# Design review: a minibinder for a helix-turn-helix transcriptional regulator

The target is a helix-turn-helix transcriptional regulator: MEKFNDCFTLDNKEPGNVLREACPAREVLEVLVSKWTLLIIHALSDGASRPGDLRRKIQGISEKVLSQNLKELESRNLVTRTVFREVPPKVEYALTELGTSLWQAANELNRWVEQNCHFLIKDTDPSM

The starting minibinder, 64 residues long: SKSEAEIMDEAWEEAKEIAEEFRELVRRERGGEELSEEEEEFARLLGQTLAIVITIIKLWRRNN

In silico complex, binder last:
Amino acid sequence: MEKFNDCFTLDNKEPGNVLREACPAREVLEVLVSKWTLLIIHALSDGASRPGDLRRKIQGISEKVLSQNLKELESRNLVTRTVFREVPPKVEYALTELGTSLWQAANELNRWVEQNCHFLIKDTDPSM
Amino acid sequence: SKSEAEIMDEAWEEAKEIAEEFRELVRRERGGEELSEEEEEFARLLGQTLAIVITIIKLWRRNN
């Protein structure tokens, strides 16, 4: 069972599932703990947004950093880019079904921690 | 090439930066300053992101 079924079986039978078990946990962790990536996913959770709207929501992100992160998220099938034929052309980004499922899973984990934080050793501020 | 531990250590350092920015916005508001709508939205994004990142790092470290 030596991993030859890792990410390569991702597309077998279950489209739309959040990062299937065959995908290495490392890739999931990189997305979920990346500052800019999470801010972008969160900003898109309310609906499709143009790059300018994302830059206003995510204060301090440069156009270059935003573009790089959007390209990475698109390559992982977590966001989709739509070009509308207007003058000038309008571009919007939105979460895919996979991206929405990932965000929902992260929120469920966060909610569980909030409901159960008294089971965790807590020695300072509730910074979470 | 980065290990999971290295990813978590870097994420923890980034989380501290997010926390500092978040606390500054909260401090300004508690000091009586009226934040703009954009600043309030950014504070919400920072807070939610921070909570998720910290939660994931703590759970990962607890199991490793």

All structures and outcomes here are computed predictions, and none has been tested experimentally.

Mutant 1. With Glu39Asn, Gln48Ser and Thr55Gln, the binder is predicted to bind less strongly than the starting design, which remains the parent sequence. On the binder's second helix, Gln48 originally rests against target His42, Thr55 meets target Leu109 and Val113, and Glu39 only grazes target Gln59. The mutant cannot be placed reliably. Shortening residue 48 or putting an amide beside hydrophobic side chains could be responsible, but neither change is isolated.

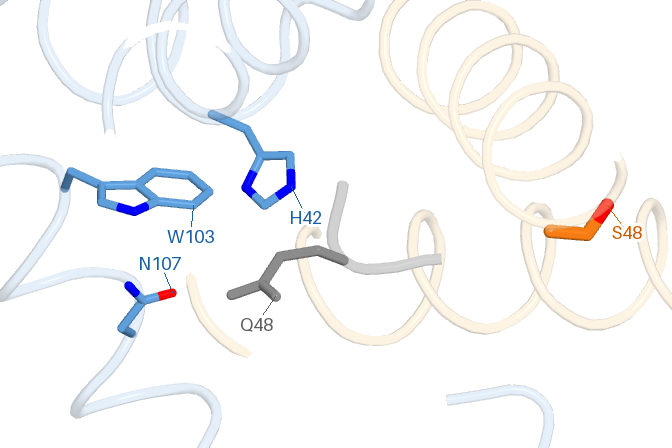
Gln48Ser overlaid on the parent pose, with the old side chain gray, the new one orange, and target His42, Trp103 and Asn107 blue. In every panel, a dashed line is a polar contact in that particular model; the text counts only contacts that most of the models share.

Mutant 2. The replacement modeled here is Glu14Arg, and it appears to impair binding. In the parent sequence, Glu14 on the first helix lies against target Lys35 and hydrogen-bonds to its backbone. The mutant has no dependable pose, plausibly because arginine brings a positive charge beside that lysine.

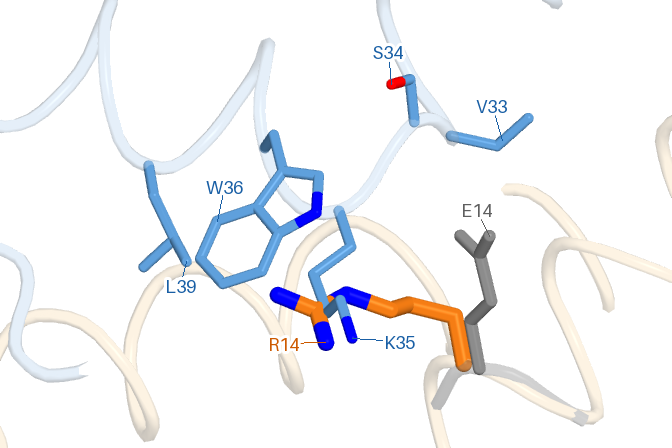
Glu14Arg overlaid on the parent pose, near target Val33, Lys35 and Trp36.

Mutant 3. In the prediction, Met8Arg with Leu50Gln appears to compromise binding. Binder Met8 covers target Leu29 and Val33, a hydrophobic patch likely to suit arginine poorly. Binder Leu50 has no consistent target contact, though glutamine there might disturb the binder's own fold. The mutant's placement is uncertain, and either replacement could be at fault.

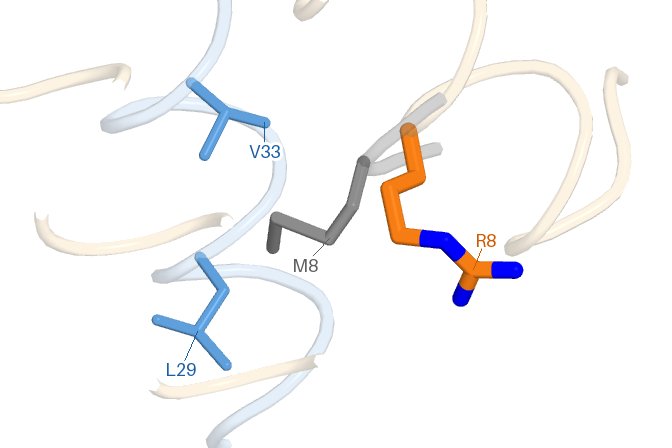
Met8Arg beside target Leu29 and Val33.

Mutant 4. With Glu17Arg and Glu38Trp, predicted recognition of the target is poorer. Binder Glu17 forms a salt bridge with target Lys35, while binder Glu38 just brushes target Arg56 and Gln59. No convincing pose emerges for the mutant. Charge reversal near Lys35 is again a likely cause, although the bulky tryptophan may contribute.

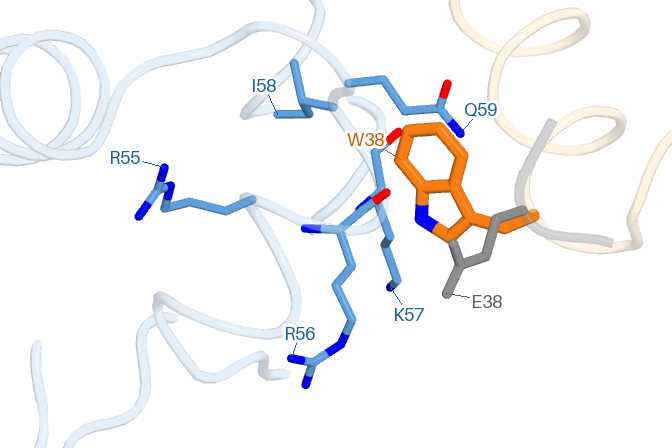
Glu38Trp overlaid on the parent pose, near target Arg56, Lys57 and Gln59.

Mutant 5. Per the model, combining Gln48Lys, Ile52Phe and Val53Leu probably enhances recognition, and this becomes the parent sequence. At binder position 52, phenylalanine keeps target Leu38 and Ala106 and trades packing against Asn110 for Leu32 and Leu109. Binder Leu53 retains target Val33 and adds Leu38, while binder Lys48 stays against target His42. The pose shifts: binder Ile7 reaches target Leu29, binder Lys58 reaches target Thr124, and binder Ile56 leaves target Leu32. Larger side chains plausibly fill this hydrophobic surface better, though no single replacement can take the credit.

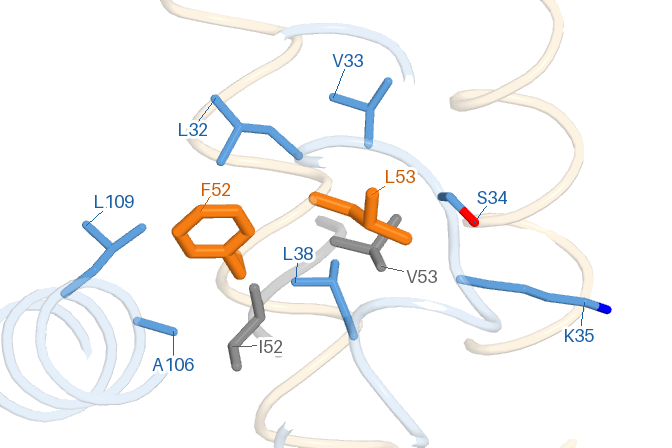
Ile52Phe and Val53Leu among target Leu32, Val33, Leu38, Ala106 and Leu109.

Mutant 6. Carrying Glu14Asp, the design is predicted to be a stronger binder than the parent sequence, and the replacement is kept. Aspartate still lies against target Lys35 but loses the hydrogen bond to its backbone, and binder Lys58 leaves target Thr124. These contacts do not explain the gain, though the shorter acid may position its charge better.

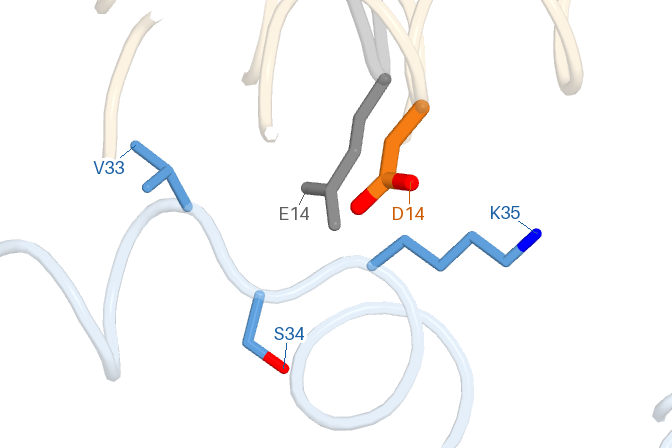
Glu14Asp beside target Val33, Ser34 and Lys35.

Mutant 7. If the binder receives Lys2Trp, it is expected to bind less strongly. Lys2, in the binder's opening loop, makes a backbone hydrogen bond to target Arg26, whereas tryptophan only skims target Arg26 and Glu30. Binder Eglu41 also loses contact with target Lys57. The large ring seems to find little to compensate.

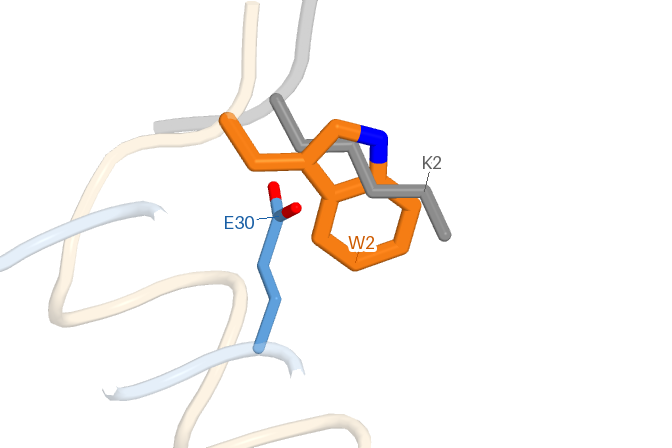
Lys2Trp near target Glu30.

Mutant 8. Modeled together, Leu45Ile and Thr49Ser appear to impair binding severely. Binder residue 45 exchanges target His42 for Leu39 while keeping Ala43 and Lys57. Binder residue 49 gives up packing against target Leu38 and hydrogen-bonds to His42 instead. The pose moves, and binder Glu4 leaves target Arg26. Losing threonine's methyl group may cost more than the new bond returns, but this pair alone cannot establish that.

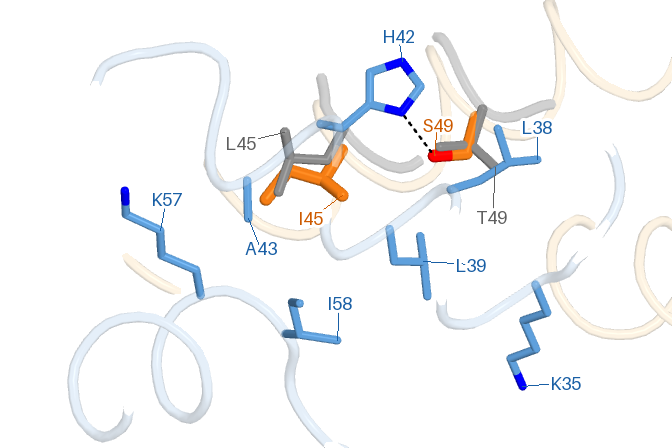
Leu45Ile and Thr49Ser near target Leu38, Leu39, His42 and Ala43.

Mutant 9. As computed, Asp14Glu with Arg23Met appears to compromise binding greatly. In the parent sequence, Asp14 meets target Lys35 and Arg23 lightly touches target Pro126 and Ser127; the mutant has no reliable pose. Undoing the favorable aspartate probably contributes, and removing the arginine may add to the loss.

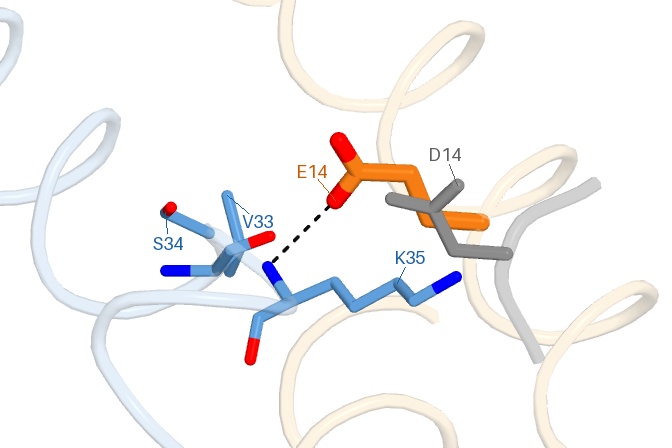
Asp14Glu beside target Val33, Ser34 and Lys35.

Mutant 10. In the Glu4Gln, Ala19Asn and Ile54His mutant, predicted recognition is poorer. Binder residue 4 keeps target Arg26 and Leu29, residue 19 still has no stable partner, and residue 54 loses faint contact with target Asp125 and Met128. Such small differences leave the decline unexplained.

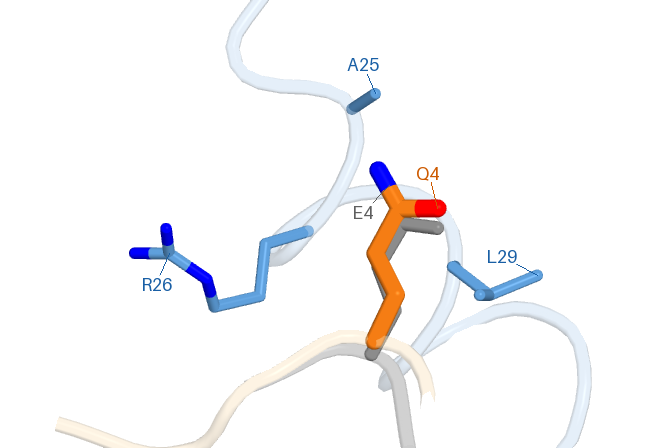
Glu4Gln beside target Ala25, Arg26 and Leu29.

Mutant 11. Per the model, Phe42Leu probably impairs recognition. Binder Phe42 spans Ile58 and Gln59 in a target loop, but leucine reaches only Gln59. Binder Ile7 also loses target Leu29. The broader aromatic ring seems better able to cover this loop.

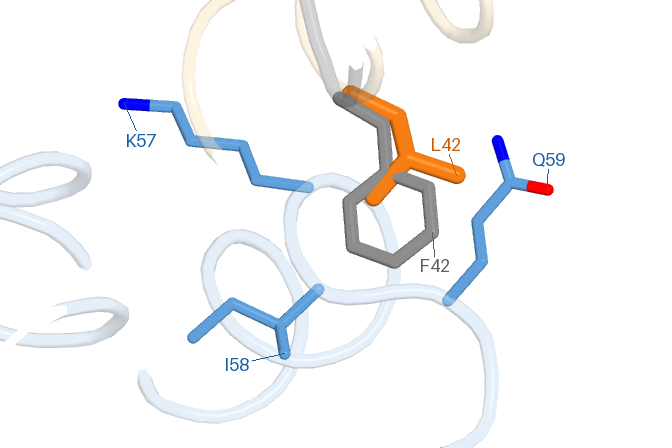
Phe42Leu beside target Lys57, Ile58 and Gln59.

Mutant 12. Carrying Phe42Tyr, the binder is predicted to bind about as well as the parent sequence, which is retained. Tyrosine preserves contact with target Ile58 and Gln59 and adds a hydrogen bond to the Gln59 backbone, while binder Glu41 leaves target Lys57. The ring appears to be what matters, with no net benefit from the hydroxyl.

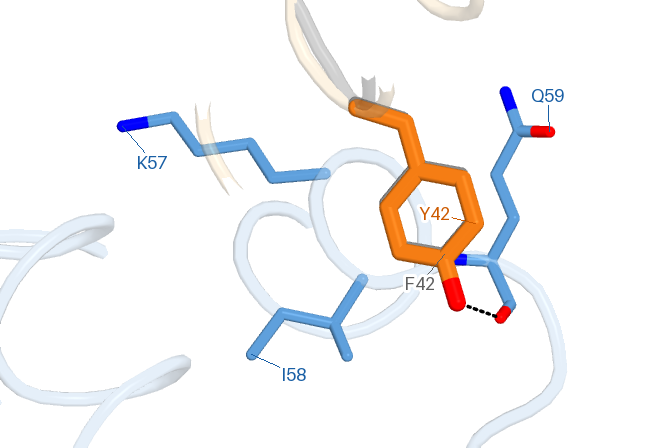
Phe42Tyr beside target Lys57, Ile58 and Gln59.

Mutant 13. With Leu45Ile alone, the binder is expected to bind more strongly, and this becomes the parent sequence. Isoleucine keeps target His42 and Ala43 and exchanges Lys57 for Leu39, plausibly a better partner for a branched hydrocarbon. This points to Thr49Ser, alone or in combination, as the liability in mutant 8.

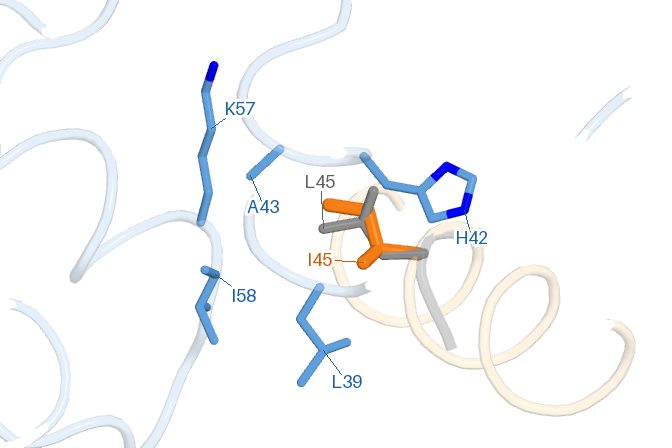
Leu45Ile among target Leu39, His42, Ala43 and Lys57.

Mutant 14. The modeled replacement is Lys48Gly, and it appears to leave binding essentially unaffected; it is not carried forward. Glycine loses contact with target His42 but keeps the backbone hydrogen bond that residue 48 now makes to target Asn110. New contacts may compensate: binder Glu41 forms a salt bridge with target Lys57, binder Ile45 meets that same lysine, and binder Ala51 meets target Asn110.

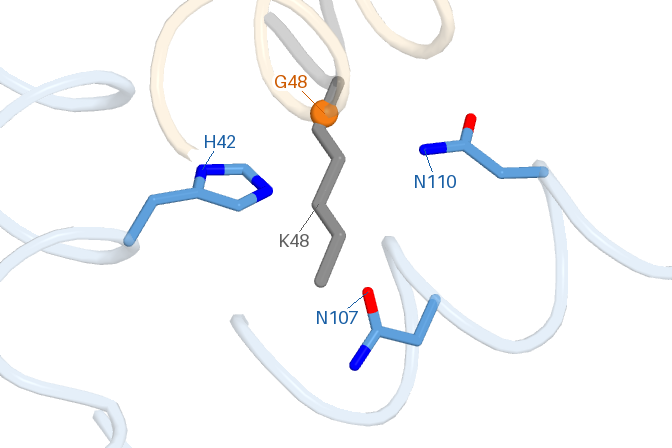
Lys48Gly near target His42, Asn107 and Asn110.

Mutant 15. In the prediction, Glu4Met with Lys58Met appears to compromise binding badly. Binder residue 4 still meets target Arg26 and Leu29, and binder residue 58 has no lasting contact in either form. Binder Met8 loses target Val33, although binder Lys2 gains a salt bridge to target Glu30 and binder Asp14 a hydrogen bond to the target's Lys35 backbone. Lost hydrophobic packing, or removal of an acid near Arg26, may outweigh those gains.

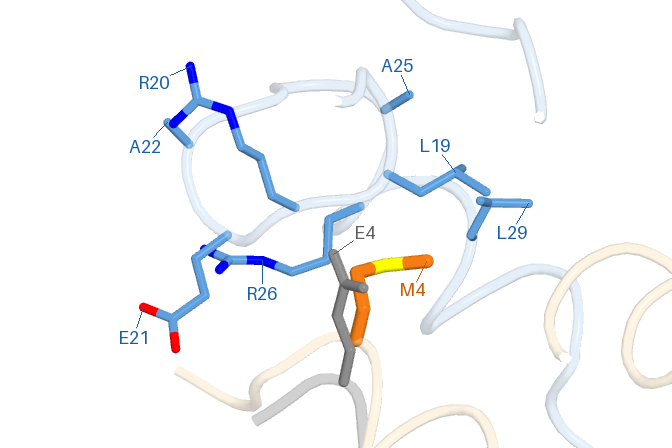
Glu4Met near target Ala25, Arg26 and Leu29.

Mutant 16. In the Ile7Gln mutant, predicted recognition is much poorer. Binder Ile7 lies against target Arg26 and Glu30, whereas glutamine retains only Glu30, and binder Glu4 also leaves Arg26. Binder Thr49 gains a hydrogen bond to target His42 and binder Phe52 regains target Leu32, without rescuing the design. Isoleucine probably offers a better surface for the nonpolar stems of the two charged target residues.

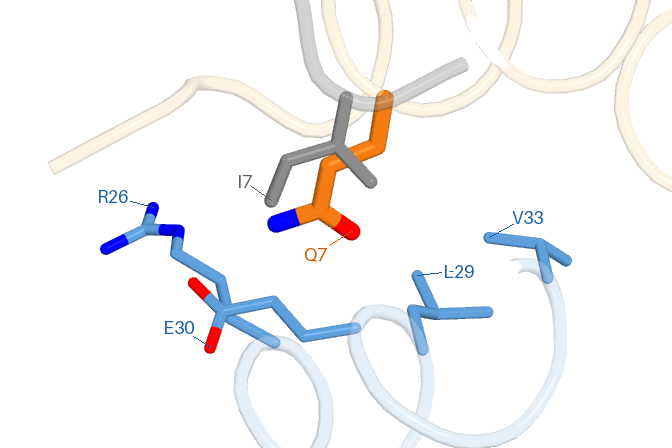
Ile7Gln among target Arg26, Leu29, Glu30 and Val33.

Mutant 17. Per the model, Ile18Leu with Lys58Met probably enhances recognition, and both are kept. Binder residue 18 remains against target Lys35, and binder residue 58 still lacks a consistent partner. Binder Phe52 picks up target Leu32, while binder Ile56 loses target Leu109. Subtle repacking may explain the gain, but neither replacement is isolated. Since Lys58Met is tolerated here, Glu4Met is the likelier problem in mutant 15.

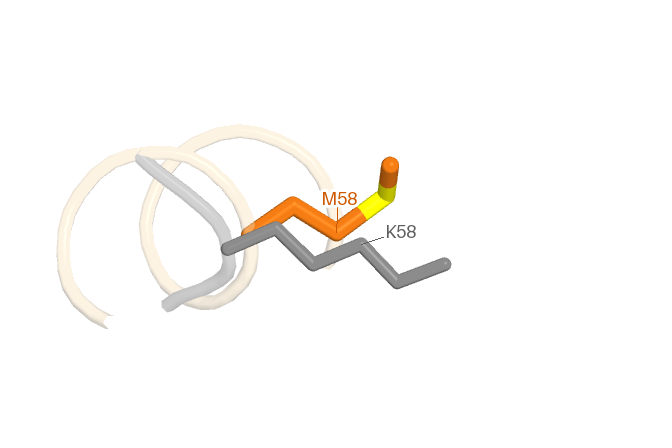
Lys58Met, with no target residue close enough to draw.

The best design is mutant 17, which carries Glu14Asp, Ile18Leu, Leu45Ile, Gln48Lys, Ile52Phe, Val53Leu and Lys58Met. It is predicted to bind far better than the starting design, with a confidently modeled interface.

Its sequence is: SKSEAEIMDEAWEDAKELAEEFRELVRRERGGEELSEEEEEFARILGKTLAFLITIIMLWRRNN

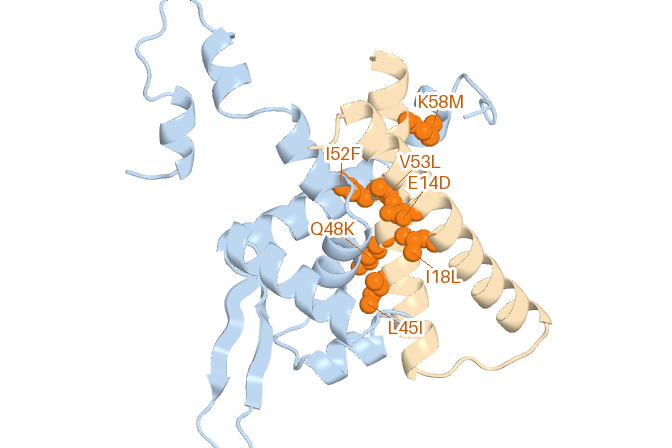
The final complex, with the target pale blue, the binder pale orange and side chains that differ from the start as orange spheres.

The predictions favor a hydrophobic center on the binder's second helix: Phe52 and Leu53 together cover target Leu32, Val33, Leu38, Ala106 and Leu109. Beside them, binder Thr49 meets target Leu38 and Leu39, and binder Ile45 meets target Leu39, His42 and Ala43. Binder position 42 prefers an aromatic ring against target Ile58 and Gln59, whereas the side chain at 48 appears dispensable.

On the first helix, they favor nonpolar Ile7 and Met8 along the target helix from Arg26 to Val33, with binder Glu4 near target Arg26. Binder Asp14 and Glu17 both form salt bridges with target Lys35 in the final model, with binder Leu18 alongside.

Single replacements argue against arginine at binder position 14, glutamine at 7, leucine at 42 and tryptophan at 2. Combined replacements also cast doubt on arginine at 8 or 17, serine at 49 and loss of the acid at 4. An added hydrogen bond appears to be a poor trade for lost packing.